# Swaps in an Antibody Fv Against the Ty3 Capsid-like Domain of *Rhododendron griersonianum*

## The starting design and how it sat

The target was the Ty3 transposon capsid-like protein domain-containing protein from *Rhododendron griersonianum*. Every structure here was a computed model and every verdict on binding a prediction drawn from its modelled interface; nothing was measured. Residues are numbered sequentially along each chain.

Target sequence: MQNLYKNLHNLKQVGSVDEYTEAFHQLVARVDLNESEDQMIARYISGLTITIQDALAMQTLWTVSEAYNRALVAEKQEKRKFF

Starting design, heavy and light variable domains: VH: QVQLQQSGADLVRPGASVKLSCTASGFTDNSRRAHWVKQRPEQGLEWIGRIDPSSGETKYAPKFQDKATLTADTSSNTAYLQLSSLTSEDTAVYYCGRGRYIASWGQGTTLTVSS VL: DIVMTQSQKLMSTSVGDRVSITCKASQIVFHDVAWYQQKPGQSPKPLIYLAFRRYTGVPDRFTGSGSGTDFTLTINNVQSDDLADYFCLQFHQEPYTFGAGTKLELK

The light chain covered a helical stretch of the target. Light Phe30 lay against the target's Thr21, Glu22 and His25, light His31 against Gln26 and Ala29, and light Phe52 against Ala29 and Arg30. Light Tyr49 and light Arg53 both reached the target's Asp32, the arginine through a salt bridge. The heavy chain took the neighbouring surface: heavy Asn30 hydrogen-bonded to the target's Asn34, heavy Arg33 paired with Asp38 and packed on Trp62, and heavy Arg100 rested on Glu37.

## Light Phe52→Tyr

This swap in CDR-L2 had a strongly negative predicted effect, and the starting design remained the running best. Phe52 had packed on the target's Ala29 and Arg30; with tyrosine, the model gave no dependable placement. The added hydroxyl may have suited this largely apolar contact poorly, though without a reliable pose that is only an inference.

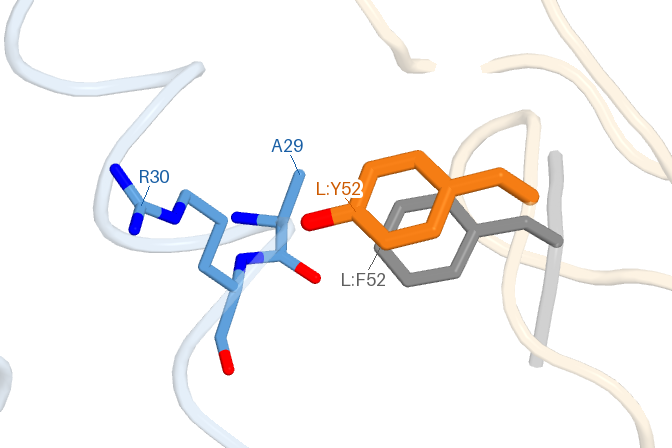
Light Phe52→Tyr, with the old side chain in gray, the new one in orange and the target's Ala29 and Arg30 in blue. The close-ups each come from a single predicted structure, whose polar contacts are dashed; the text goes by what most predictions agree on, which may be fewer bonds.

## Light Phe30→Leu

Computed binding went down sharply with this CDR-L1 swap, so the variant was dropped. Phe30 had spread over the target's Thr21, Glu22 and His25. Leucine is also hydrophobic, but it is smaller and has no aromatic ring, which probably left that patch less well covered. The interface was not confidently modelled.

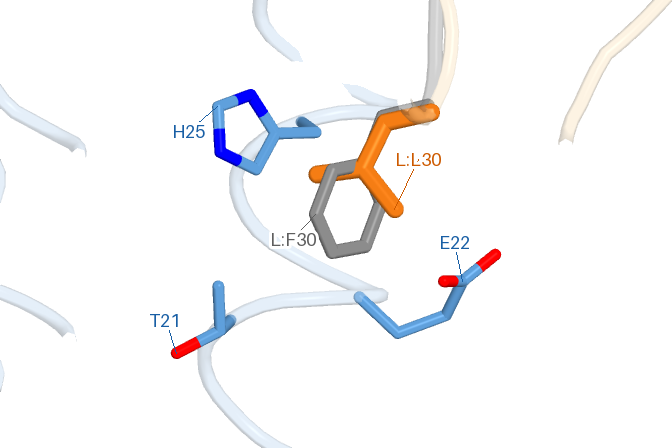
Light Phe30→Leu laid onto the earlier design's pose, near the target's Thr21, Glu22 and His25.

## Heavy Asp52→Val / Arg100→His

The pair, one swap in CDR-H2 and one in CDR-H3, was predicted to be far worse, and the starting design stayed in place. Asp52 had packed on the target's Trp62 while sitting close to the like-charged Asp38; Arg100 had packed on Glu37. Removing a negative charge near Asp38 might have been expected to help. Any such gain was outweighed, but with both residues changed and no trustworthy pose, the fault cannot be assigned to either.

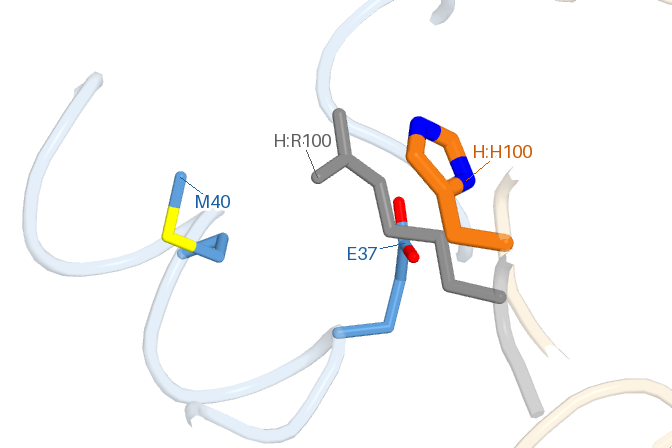
Heavy Arg100→His, near the target's Glu37 and Met40.

## Heavy Arg50→Tyr / Light Arg53→Ile

Here the predicted effect was again strongly negative, and neither swap was kept. Heavy Arg50, in CDR-H2, had made only slight contact with the target's Trp62. Light Arg53, in CDR-L2, had done much more: it hydrogen-bonded to the backbone of Ala29 and Arg30 and formed a salt bridge with Asp32. Isoleucine can make neither kind of contact, a likely part of the loss, although the tyrosine may also have contributed.

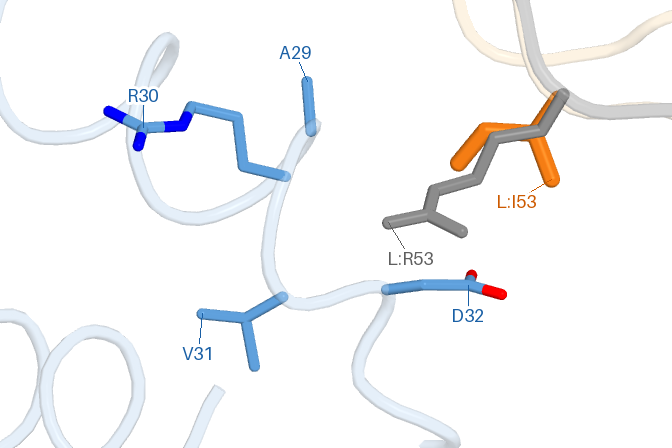
Light Arg53→Ile laid onto the earlier design's pose, near the target's Ala29, Arg30, Val31 and Asp32.

## Heavy Arg100→Met / Ile102→Leu

For these two CDR-H3 swaps, computed binding was essentially unchanged, and the running best was not replaced. Met100 still packed on the target's Glu37, as Arg100 had, while position 102 made no lasting contact with the target before or after. Light Leu50 newly touched Ala29. Methionine is long and flexible enough to preserve the packing, which may explain the near-neutral result.

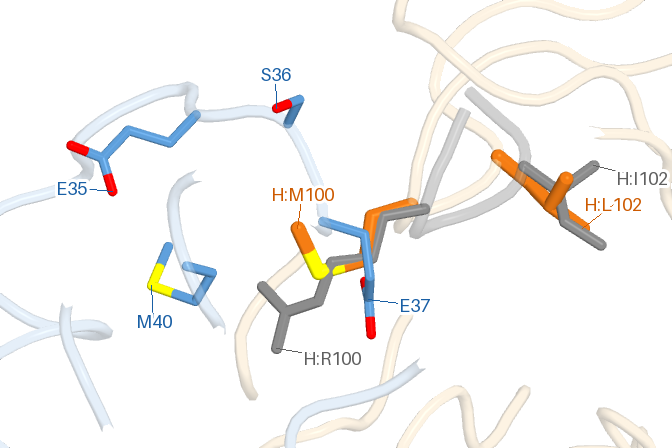
Heavy Arg100→Met and Ile102→Leu, near the target's Glu35, Ser36, Glu37 and Met40.

## Heavy Asp52→Glu / Light Glu94→Asp

Each swap kept the negative charge and changed only side-chain length, yet the pair was predicted to bind far worse and was discarded. Heavy Asp52 had packed on the target's Trp62; light Glu94, in CDR-L3, had packed on Thr63 near the like-charged Glu66. The altered lengths may have disturbed this packing, but the model settled on no reliable arrangement, and the two effects cannot be separated.

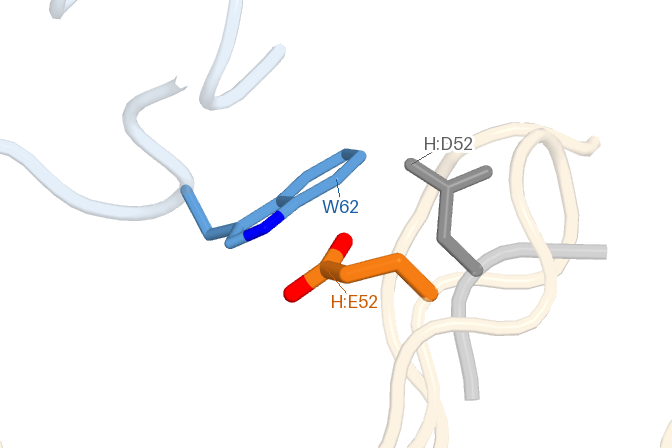
Heavy Asp52→Glu, near the target's Trp62.

## Heavy Arg50→Gln / Arg100→Gln

Two arginines became neutral glutamines, and computed binding fell steeply; the starting design was retained. Arg50 had only grazed the target's Trp62, whereas Arg100 had packed on the acidic Glu37. Loss of positive charge beside that acid is a plausible cost. Still, the methionine variant had also lost it without a clear penalty, so the contacts do not settle the matter.

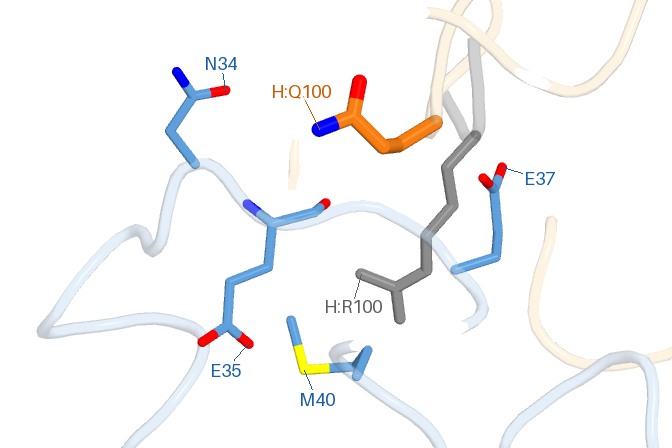
Heavy Arg100→Gln laid onto the earlier design's pose, near the target's Asn34, Glu35, Glu37 and Met40.

## Light His31→Asn / Gln93→Ser

This pair, in CDR-L1 and CDR-L3, had a positive predicted effect and became the new running best. Asn31 kept the packing on the target's Ala29 but gave up that on Gln26, while position 93 touched Ser65 only lightly in both versions. Elsewhere, light Phe30 extended onto Tyr68, light Leu50 packed on Ala29, and heavy Arg32 gained a hydrogen bond to Asn34 as heavy Asn30 lost its own. The smaller side chains may have let the neighbours settle closer, but the two swaps were never tested apart.

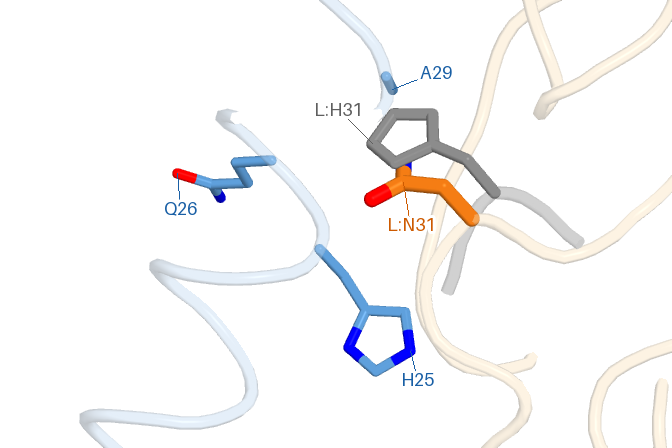
Light His31→Asn, near the target's His25, Gln26 and Ala29.

## Light Tyr49→Arg

Made alone on the running best, this framework swap raised computed binding by a large margin and was carried forward. Tyr49 had packed on the target's Asp32 and hydrogen-bonded to it; Arg49 formed a salt bridge with the same residue. Light Arg53 lost its own salt bridge there, yet kept its packing on Asp32 and its hydrogen bonds to the backbone of Ala29 and Arg30. Placing a positive charge against an acid is the probable source of the gain.

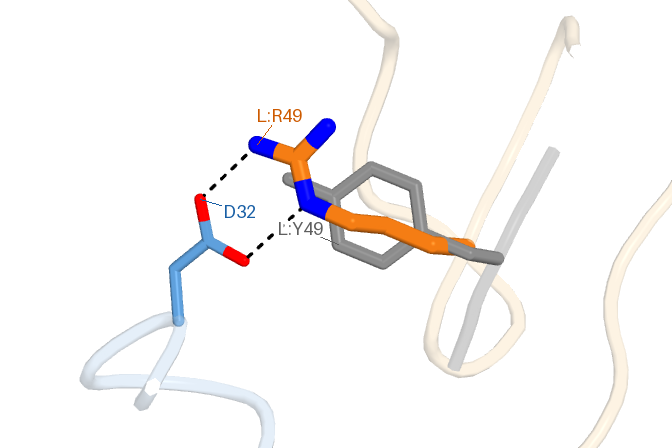
Light Tyr49→Arg, near the target's Asp32.

## Light Arg53→Trp

With tryptophan in CDR-L2, computed binding went down plainly, and the running best stood. Trp53 still packed on the target's Asp32 and hydrogen-bonded to the backbone of Ala29, but the bond to the backbone of Arg30 was gone. Light Asp32 also lost its hydrogen bond to His25, and light Phe52 its packing on Arg30. The bulky ring probably could not replace arginine's fuller hydrogen bonding.

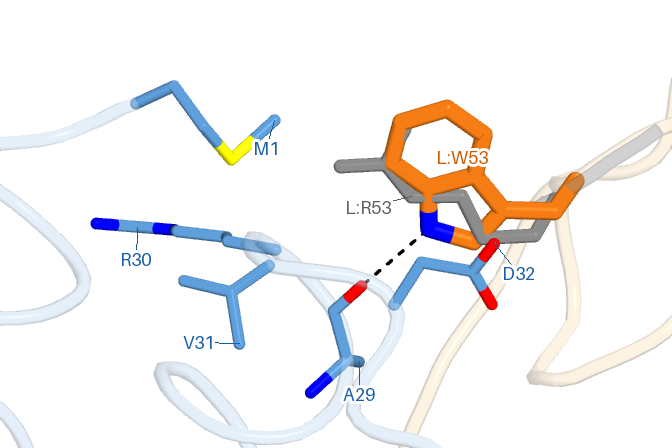
Light Arg53→Trp, near the target's Met1, Ala29, Arg30, Val31 and Asp32.

## Light Arg53→Tyr

The predicted effect of tyrosine at the same position was strongly negative, and it was not adopted. Arg53 had bonded to the backbone of the target's Ala29 and Arg30 and packed on Asp32. No dependable pose showed which of these contacts survived. Tyrosine lacks arginine's positive charge and has less capacity for hydrogen bonding, which may account for the drop.

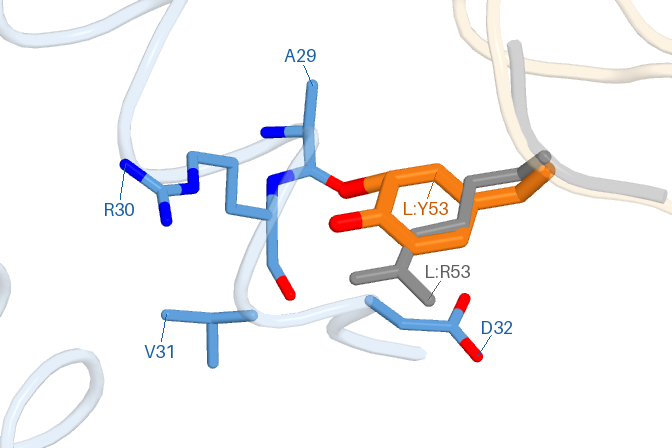
Light Arg53→Tyr, near the target's Ala29, Arg30, Val31 and Asp32.

## Light Phe30→Tyr

This swap kept the aromatic ring and added a hydroxyl; computed binding dropped far below the running best, which was kept. Tyr30 still packed on the target's Thr21, Glu22 and His25 but no longer on Tyr68, and light Asp32 lost its hydrogen bond to His25. A new hydrogen bond from the backbone of heavy Arg100 to Glu37 did not compensate. The extra polar group may have been poorly accommodated in this packed site.

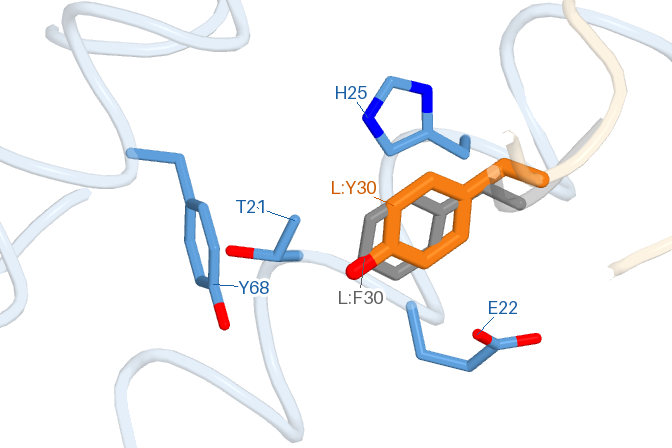
Light Phe30→Tyr, near the target's Thr21, Glu22, His25 and Tyr68.

## Heavy Ser31→Asp / Light Arg53→Lys

The two swaps together were predicted to be far worse, so both were rejected. Heavy Ser31, in CDR-H1, had scarcely met the target's Ser36; Asp31 came close to the like-charged Glu37. Light Lys53 still packed on Asp32 but lost arginine's hydrogen bonds to the backbone of Ala29 and Arg30. Heavy Arg32 also let go of Asn34. Charge repulsion and lost hydrogen bonds could each have contributed, in unknown shares; several small new contacts did not offset them.

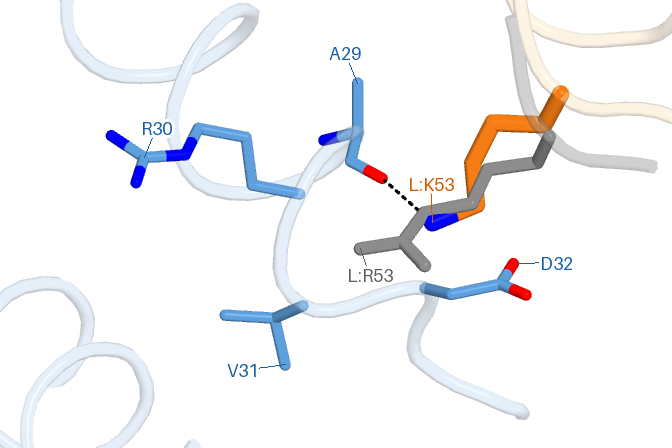
Light Arg53→Lys, near the target's Ala29, Arg30, Val31 and Asp32.

## Light Arg49→Leu

Computed binding went down heavily with this single swap, and Arg49 was retained. Its salt bridge with the target's Asp32 vanished, and Leu49 made no steady contact with the target. Light Arg53 re-formed a salt bridge with Asp32, but this did not rescue the variant, and heavy Arg32 lost its hydrogen bonds to Asn34. An uncharged, apolar side chain was probably a poor partner for the acid.

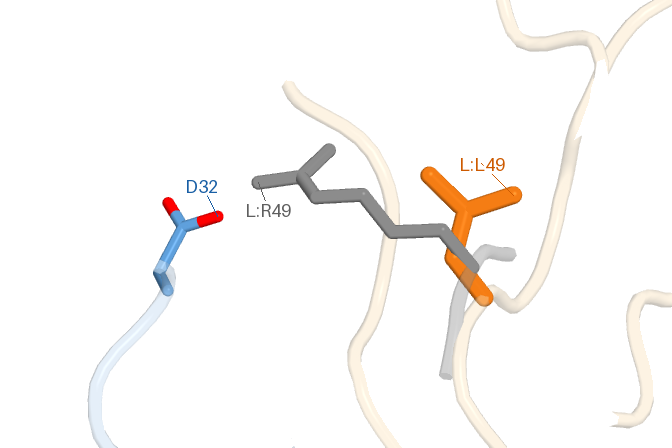
Light Arg49→Leu, near the target's Asp32.

## Light Phe30→Asn / Asn31→Gln

For this CDR-L1 pair the predicted effect was strongly negative, and the running best was unchanged. Phe30 had packed on the target's Thr21, Glu22, His25 and Tyr68, and Asn31 on Ala29. Replacing the phenylalanine with a small polar residue likely removed much of that hydrophobic cover. The interface was not resolved with confidence, and the glutamine's share remains unknown.

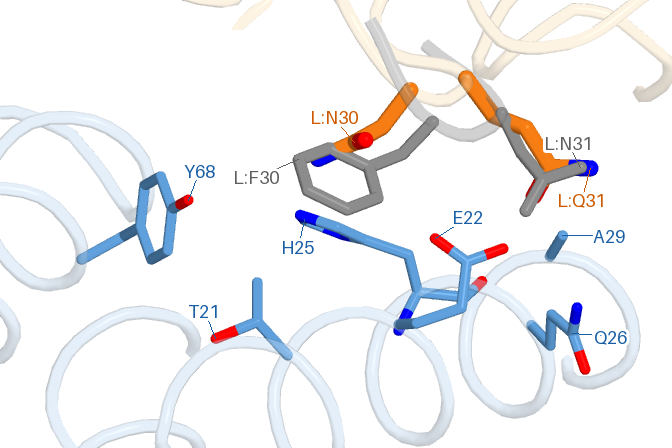
Light Phe30→Asn and Asn31→Gln, near the target's Thr21, Glu22, His25, Gln26, Ala29 and Tyr68.

## The overall best design

The best design overall was the starting antibody carrying light His31→Asn, Gln93→Ser and Tyr49→Arg. Its computed binding was far above the start's, and its interface was modelled with confidence.

Final design, heavy and light variable domains: VH: QVQLQQSGADLVRPGASVKLSCTASGFTDNSRRAHWVKQRPEQGLEWIGRIDPSSGETKYAPKFQDKATLTADTSSNTAYLQLSSLTSEDTAVYYCGRGRYIASWGQGTTLTVSS VL: DIVMTQSQKLMSTSVGDRVSITCKASQIVFNDVAWYQQKPGQSPKPLIRLAFRRYTGVPDRFTGSGSGTDFTLTINNVQSDDLADYFCLQFHSEPYTFGAGTKLELK

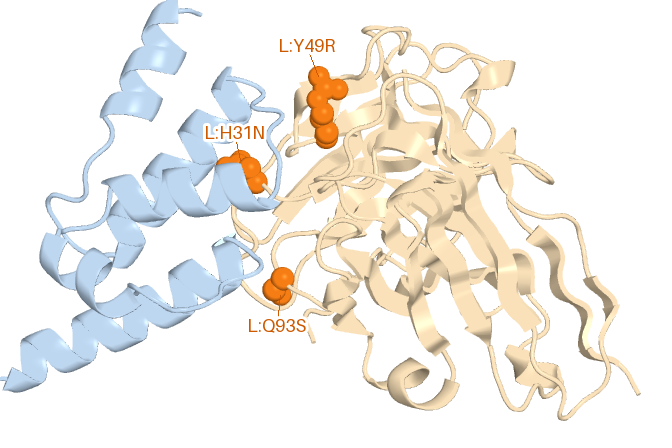
The whole final complex, with the target in pale blue, the binder in pale orange and the side chains that differ from the start as orange spheres.

## What this target wants from a binder

The predictions favor a light chain that carries much of the interface. Position 30 wants phenylalanine against the target's Thr21, Glu22, His25 and Tyr68: leucine and tyrosine each failed alone, and asparagine failed in a pair. Position 52 also favors phenylalanine over tyrosine, beside Ala29 and Arg30.

Around the target's Asp32, positive charge is favored. Arginine at light 49 outperformed both tyrosine and leucine. Arginine at light 53 is best kept for its hydrogen bonds to the backbone of Ala29 and Arg30; tryptophan and tyrosine fell short alone, and isoleucine and lysine did so alongside other swaps. Asparagine at light 31 with serine at light 93 was favorable as a pair, with the credit unresolved.

The heavy-chain lessons are less certain, because every swap there was made in company. Keeping aspartate at 52 and arginine at 50 is the cautious choice. Position 100, against Glu37, seemed to tolerate methionine, while histidine and glutamine appeared only in losing pairs. New negative charge near Glu37 is best avoided, though that warning too rests on a paired variant.